Side-chain replacements in a nanobody designed against ErpA

The target was the iron-sulfur cluster insertion protein ErpA from Alphaproteobacteria: MNDIKITDIAASHILKLLEKESENNAFRIEVKGGGCSGFQYEFSLTNNVEKSDIEFVHNGAKVIIDDMSINYLKGSVVDYTDTLLESSFKIENPNASSSCGCGVSFTI

The starting binder was a nanobody (VHH): QLQLVESGGGLVQAGGSMRLSCAASRNIDNYIVGWHRQAPGKQRELVAKIEDDETRYADSVKGRFTISRDNTKNTVYLQMNSLKVEDTAVYYCAAQSQLGRRPYWGQGTQVTVSS

Computed backbone of the complex, before any changes:
């Protein structure tokens, strides 16, 4: 399967963010062109789901990925890092051959 | 666009106290806000950060510095007690959306601790 995995800590953080914004019910991940390695991840909270979107749910956290972006994210793990130096979502993408030092860009 | 303005810096004697303010141009409830400092000839270092109500501190300031926020004023504070000469630096406020990675920075405020 081309499933996306969402870690427990990532799901917990998504739910925390959604609790603050009653308008939104899902966490959207998009892959866009640009960035230092040609592609980049973008994250947002949304209540708009398109018919072509693909939904993943873990521990009640809903993650939405559009049908173009899913092709770049197959087999990825959505994680969250929570340390003094870094508090950010992290994509562990098995299809990425390199990443920018900023951590939000990749190549295939 | 988020703008951050630091204030409250100045000259203080060792052992003294000082409170820095970081005023944001709009609501920062969902931001991770941190205070950083840069002493002459050194790299900028994180001093304290606050995410929601969770606070974290660099070891060098634990027990002496307290970060807090007042969301009704869009302002984050750094209370600095038991100041040491080694705390002398330009202090910067930084705010990062929990969804984005690129922080917004203020212009900095000078803190000088004299013996």

Residues are numbered sequentially along each chain, without an antibody numbering scheme. Every structure and effect described here was predicted by computation, and none was measured.

The site on ErpA included a helix bearing Lys16, Leu17 and Lys20, strands presenting hydrophobic Phe27 and Leu45, and a stretch of strand and loop from Asp82 to Ser87. The binder's CDR3 rested Gln98 against target Leu17 and Leu99 against target Phe27 and Leu45. In CDR2, Asp52 paired with the helix lysines, while Lys49 and Arg56 engaged the Asp82 to Ser87 stretch, as did CDR1 Ile32 and framework Leu46.

1. Q98Y+L99W in the binder gave a design predicted to be poorer than the starting one. Binder Gln98 had lain against target Leu17, and binder Leu99 against target Phe27 and Leu45. The variant could not be placed reliably on ErpA. The aromatic rings may have been too bulky for this surface, although neither replacement was tested alone.

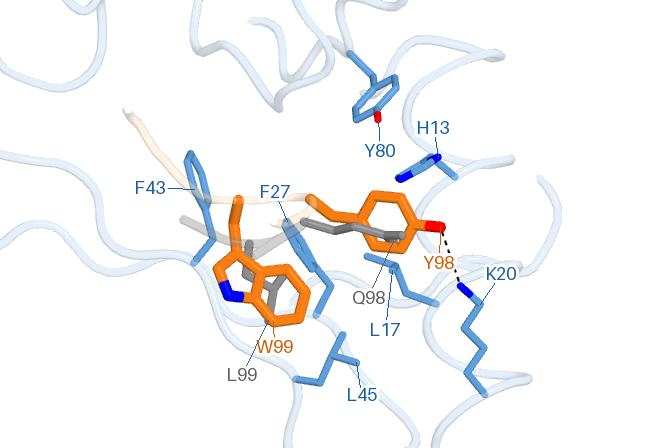
Q98Y+L99W, with old side chains in gray, new ones in orange, and target residues including Leu17, Phe27 and Leu45 in blue. Only one of the repeated predictions is pictured each time, with dashes for its possible hydrogen bonds; the text counts only contacts that most of the models share.

2. Carrying K49T, the nanobody was expected to bind more weakly than the starting design. Binder Lys49 had hydrogen-bonded to target Ser87 and the backbone of Thr83 and Leu84, while also lying against Leu84. No dependable arrangement emerged with threonine, which was probably too short to reach the same partners.

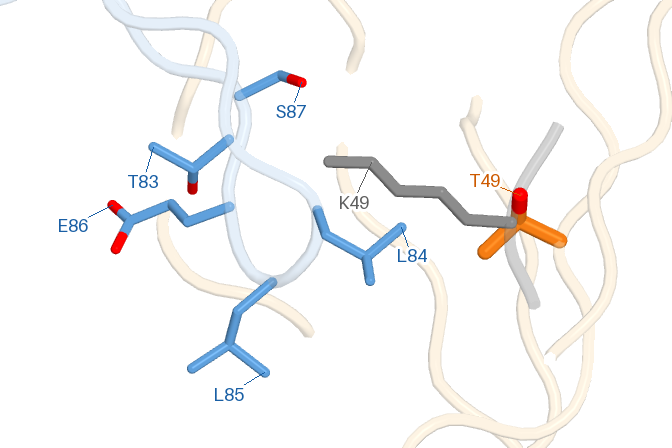
K49T beside target Thr83, Leu84 and Ser87.

3. Against the target, the K49N+E54R variant was predicted to perform worse than the starting design. Glu54 in CDR2 had sat near target Asp82, so reversing its charge could in principle have relieved a repulsion. The variant's position was uncertain, however, and any such benefit may have been outweighed by the loss of binder Lys49.

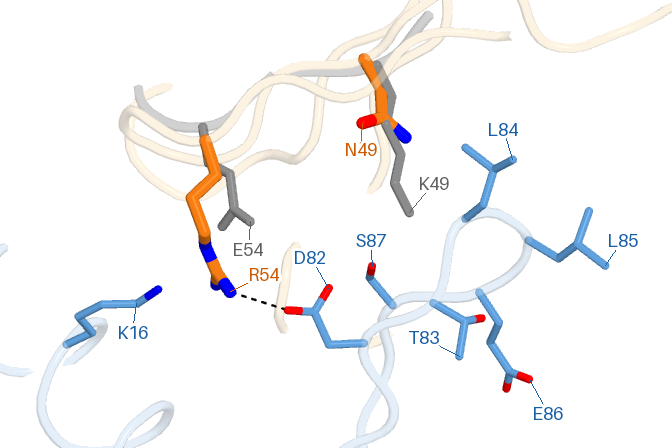
K49N+E54R near target Lys16, Asp82, Leu84 and Ser87.

4. Q96R in the binder gave a design predicted to be better than the starting one, and it was carried forward. Gln96 in CDR3 had only grazed target Ser87. Arginine hydrogen-bonded to that residue's backbone and lay against target Ile108, suggesting that its extra reach was useful. The binder also shifted: its Leu99 met target Phe89, and its Glu54 took over from Asp52 in a salt bridge with target Lys16.

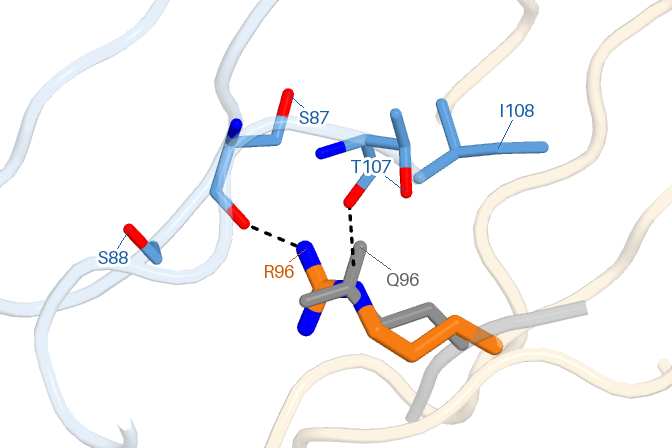
Q96R beside target Ser87 and Ile108.

5. Carrying R56S, the nanobody was expected to bind far more weakly than the best design so far. Binder Arg56 had formed a salt bridge with target Asp82, hydrogen-bonded to its backbone and stretched along target Asp82, Thr83 and Leu84. The variant had no reliable placement. Serine offers neither the charge nor the length of arginine, which plausibly explained the large loss.

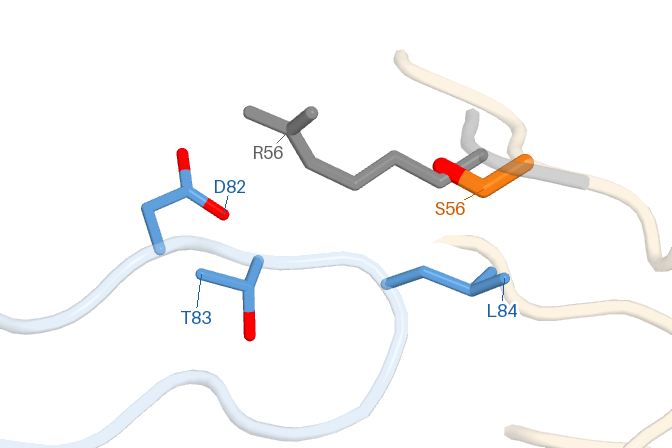
R56S beside target Asp82, Thr83 and Leu84.

6. Against the target, the N30Y+S97D variant performed worse in the prediction than the best design so far. Asn30 in CDR1 had hydrogen-bonded to target Lys20, whereas tyrosine merely leaned on it. Binder position 97 made no lasting contact before or after. Binder Gln98 switched its hydrogen bond from target Lys20 to His13, and contacts with target Lys16 and Leu85 disappeared. Poorer polar pairing with the helix may have contributed.

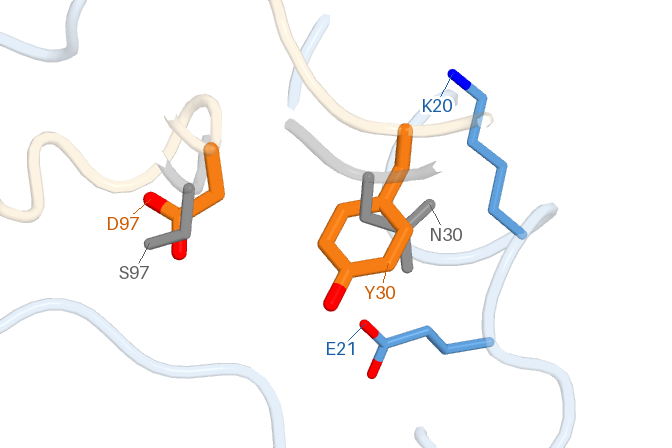
N30Y+S97D with target Lys20 and Glu21.

7. A94Y+L99Y in the binder's CDR3 gave a design predicted to be far poorer than the best so far. Binder Leu99 had nestled among target Leu17, Phe43, Ser44, Leu45 and Phe89, while binder Ala94 had just brushed target Ile108. The complex could no longer be modelled with confidence. Either tyrosine might have caused crowding, and the one at position 99 might also have forced a hydroxyl into largely nonpolar surroundings.

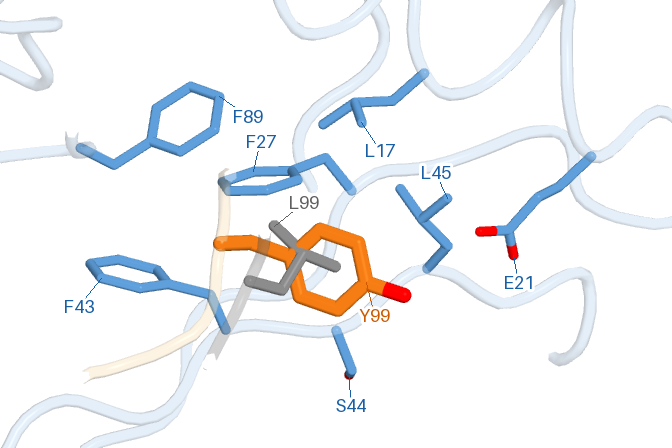
L99Y among target Leu17, Phe43, Leu45 and Phe89.

8. Carrying R56H+Y57F, the nanobody was expected to bind far more weakly than the best design so far. Tyr57 in CDR2 had scarcely met target Leu84, whereas binder Arg56 had supplied the salt bridge to target Asp82. The variant's contacts could not be established. Histidine, shorter than arginine and mostly uncharged at neutral pH, seemed the likelier cause.

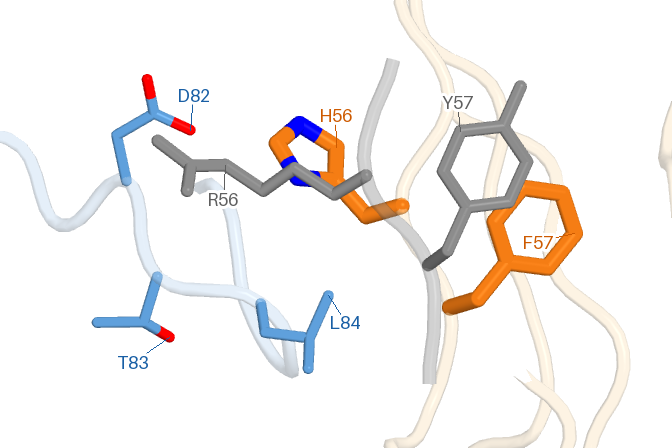
R56H+Y57F beside target Asp82, Thr83 and Leu84.

9. Against the target, the E51I+R101F variant was predicted to perform far better than the best design so far, and both replacements were kept. Arg101 in CDR3 had only skimmed the target, but phenylalanine settled against target Phe43. Glu51 in CDR2 had hydrogen-bonded to target His13 and Tyr80 while sitting near the like charge of Asp82; isoleucine only brushed target Ser87. Binder Arg56 lost some contact with target Asp82 and Thr83. Aromatic packing, relief of repulsion or both could have explained the gain.

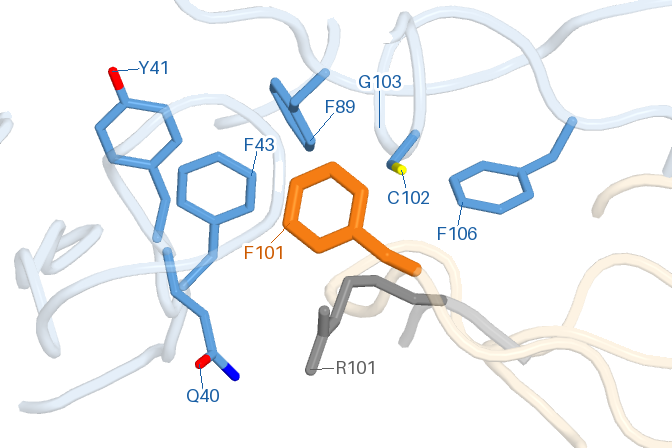
R101F near target Tyr41, Phe43 and Phe89.

10. N30V+Q98W in the binder gave a design predicted to be far poorer than the best so far. Binder Asn30 had hydrogen-bonded to target Lys20, and binder Gln98 to target His13 while resting on Leu17. No trustworthy placement was found for the variant. Valine has no side-chain hydrogen-bonding group and tryptophan is much larger than glutamine, so either could have disturbed the fit along the helix.

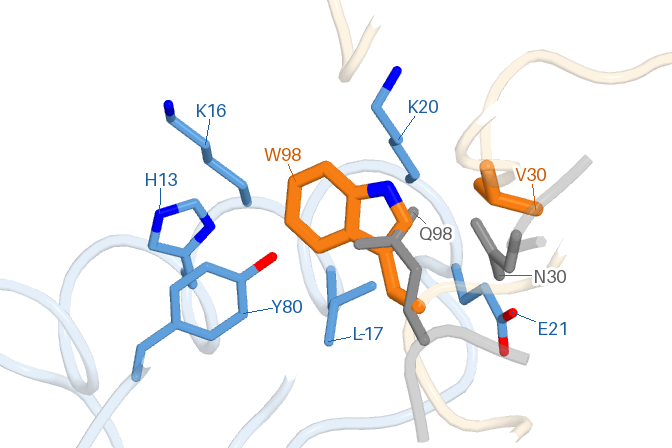
N30V+Q98W beside target His13, Leu17 and Lys20.

11. Carrying N30D+G100A, the nanobody was expected to bind more strongly than the best design so far, and both replacements were retained. Binder Asp30 turned the hydrogen bond with target Lys20 into a salt bridge, and binder Arg96 gained a hydrogen bond to the backbone of target Ile108. Position 100 in CDR3 had no consistent contact either way. Charge pairing was a plausible explanation, but alanine may also have stiffened the loop.

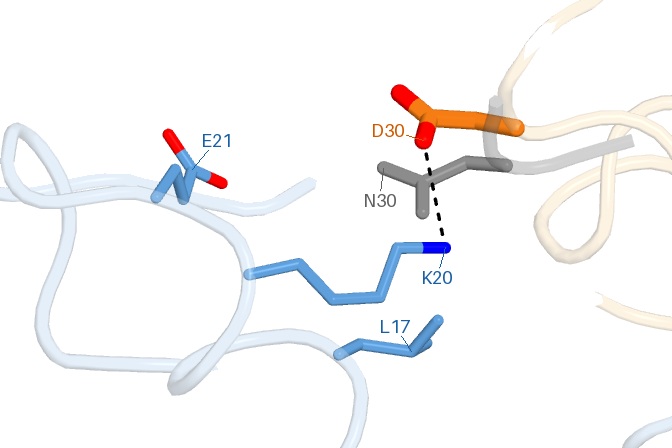
N30D beside target Leu17, Lys20 and Glu21.

12. Against the target, the K49N+Y57V variant performed far worse in the prediction than the best design so far. Binder Asn49 lost the lysine's hydrogen bonds to target Thr83, Leu84 and Ser87, and both new side chains only grazed Leu84. Binder Ile32 and Arg96 also parted from target Ile108. New contacts by binder Arg56 and Phe101 apparently did not compensate. The result again suggested a need for lysine's reach, though valine may have added to the loss.

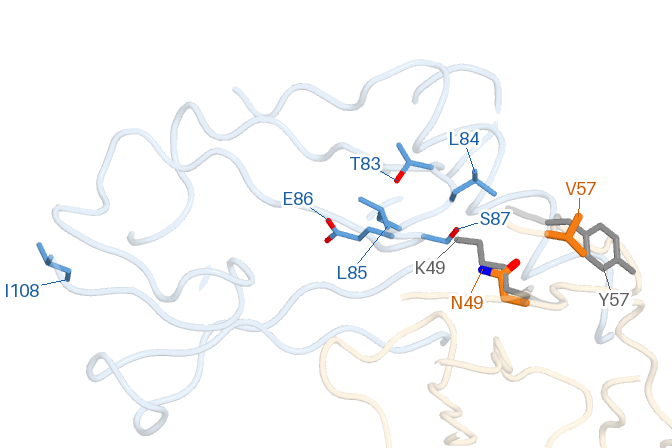
K49N+Y57V near target Thr83, Leu84, Ser87 and Ile108.

13. P103R in the binder gave a design predicted to be poorer than the best so far. Pro103 in CDR3 had rested against target Ile108, whereas arginine found no stable partner. Binder Ile32 and Arg96 lost Ile108 too, although binder Phe101 gained contact with target Val104. The compact, rigid proline may have helped hold these side chains around Ile108.

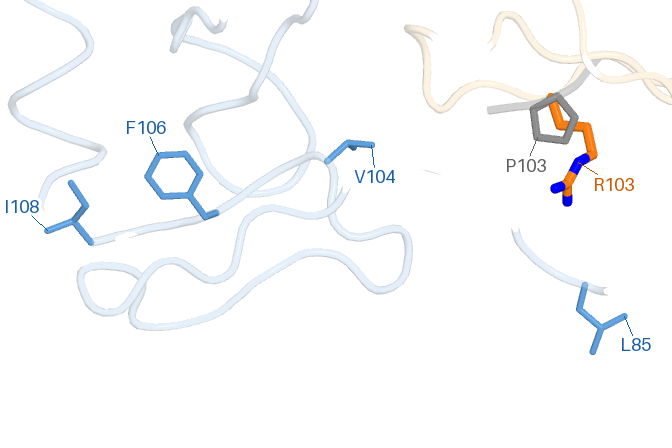
P103R near target Val104, Phe106 and Ile108.

14. Carrying R96A+R102D, the nanobody was expected to bind far more weakly than the best design so far. Binder Arg96 had hydrogen-bonded to the target backbone at Ser87 and Ile108, while binder Arg102 had only skirted target Cys102 and Gly103. Neither new residue kept a contact. Binder Ile32 and Pro103 also left target Ile108, and binder Phe101 exchanged target Tyr41 for Ser88. Losing Arg96 was the more evident cause, but the charge reversal could have contributed.

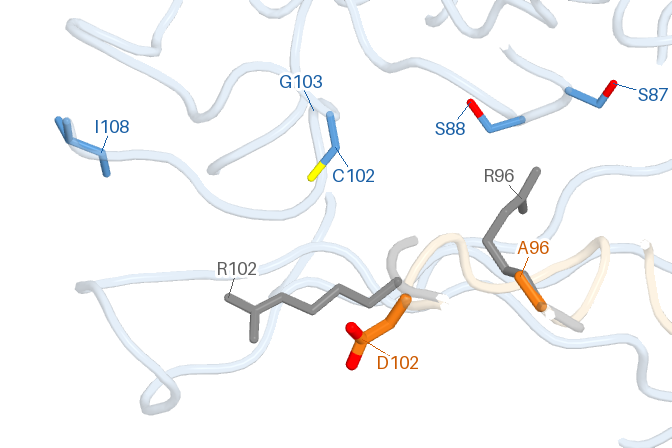
R96A+R102D with target Ser87, Cys102, Gly103 and Ile108.

15. Against the target, the Y57F variant was predicted to perform on par with the best design so far, and it was not adopted. Either ring made only glancing contact with target Leu84, so the hydroxyl appeared dispensable. This supported R56H as the cause of the loss in trial 8, although that trial began from an earlier design.

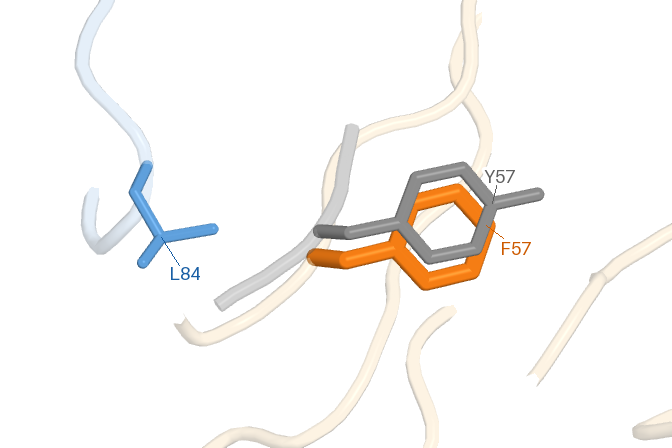
Y57F beside target Leu84.

16. Y57F+F101L in the binder gave a design predicted to be about level with the best so far, which stayed unchanged. Binder position 57 remained at the fringe of target Leu84. Binder Leu101 kept the contact with target Phe43 but lost Tyr41, and binder Arg56 gained a hydrogen bond to target Ser87. Hydrophobic contact with Phe43 therefore seemed sufficient at position 101, even without a ring.

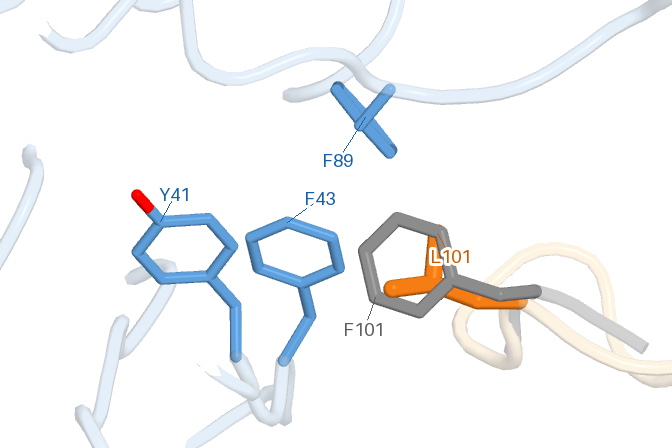
F101L near target Tyr41, Phe43 and Phe89.

17. Carrying G34F+R96T, the nanobody was expected to bind far more weakly than the best design so far. Gly34 in CDR1 had lightly touched target Ile108, and phenylalanine instead brushed target Leu84. Binder Thr96 kept none of the arginine's contacts. The binder shifted, gaining salt bridges to target Asp82 and Lys16 but losing backbone hydrogen bonds at target Thr83 and Leu84. Added bulk, the missing arginine or both may have displaced it.

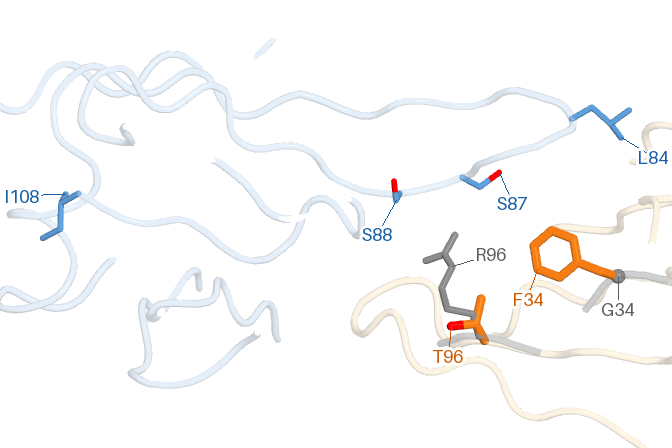
G34F+R96T near target Leu84, Ser87 and Ile108.

18. Against the target, the R96Q variant performed worse in the prediction than the best design so far. The restored glutamine only grazed target Ser87 and Ser88, without the arginine's backbone hydrogen bonds. Binder Ile32 and Pro103 lost target Ile108, and binder Leu46 lost target Leu85, while binder Phe101 picked up target Gly103 and Val104. This single reversal suggested that Arg96 supported neighboring contacts as well as its own.

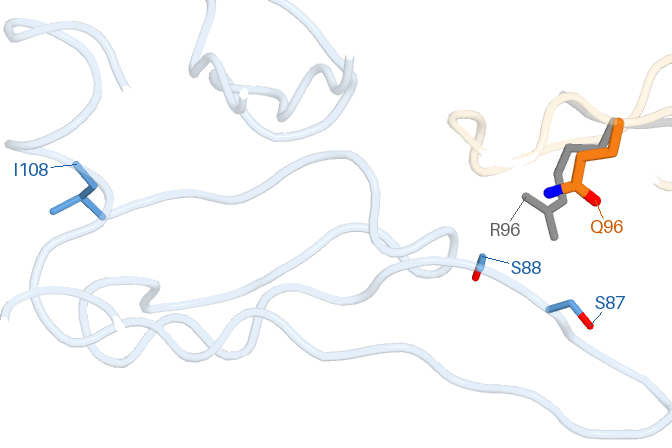
R96Q beside target Ser87, Ser88 and Ile108.

19. G34R+L99F in the binder gave a design predicted to be far poorer than the best so far. Binder Leu99 had fitted against target Phe27, Phe43, Ser44 and Leu45, and binder Gly34 had lain at the edge of target Ile108. The variant's placement remained unresolved. Both replacements added bulk, so crowding was plausible but could not be assigned to either position.

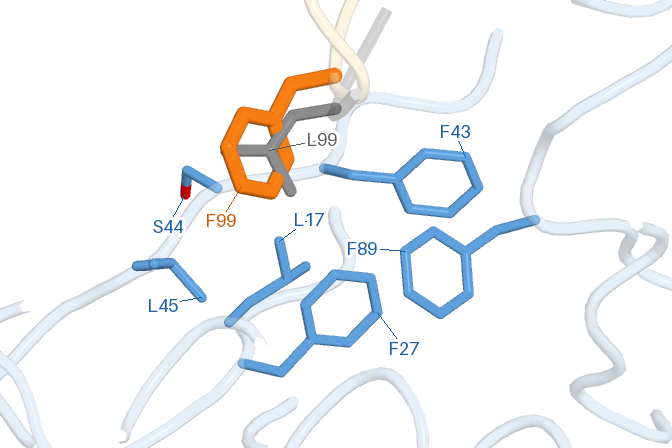
L99F among target Phe27, Phe43, Ser44 and Leu45.

The best design overall came from trial 11 and carried N30D+E51I+Q96R+G100A+R101F. It was predicted to bind far better than the starting nanobody, and its interface was modelled with confidence.

Its sequence was: QLQLVESGGGLVQAGGSMRLSCAASRNIDDYIVGWHRQAPGKQRELVAKIIDDETRYADSVKGRFTISRDNTKNTVYLQMNSLKVEDTAVYYCAARSQLAFRPYWGQGTQVTVSS

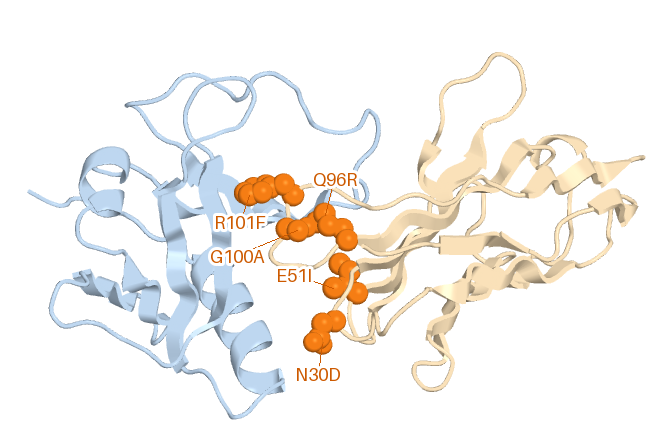
The final complex, with the target in pale blue, the binder in pale orange and side chains that differ from the start as orange spheres.

Along the target's Asp82 to Ser87 stretch, the predictions favored long, positively charged side chains able to hydrogen-bond to the backbone. Binder Lys49, Arg56 and Arg96 filled this role, with Arg56 also pairing with target Asp82, and every variant that shortened one of them fared worse. Binder Arg96 additionally joined Ile32 and Pro103 around target Ile108, a cluster whose contacts tended to be lost together.

On the hydrophobic strands, the predictions favored leucine at binder position 99 and a nonpolar residue, phenylalanine or leucine, at position 101 against target Phe43. Along the helix, the favored design paired its acidic Asp30 and Asp52 with target Lys20 and set its Gln98 against target His13 and Leu17. It also carried Ile51 and Ala100, whose effects were never separated from those of the replacements that accompanied them.

The changes to avoid were shortening the three basic side chains and exchanging binder Pro103 for arginine. Aromatic rings at binder positions 98 and 99, and large residues in place of binder Gly34, also appeared unfavorable, although these were tried only alongside other replacements.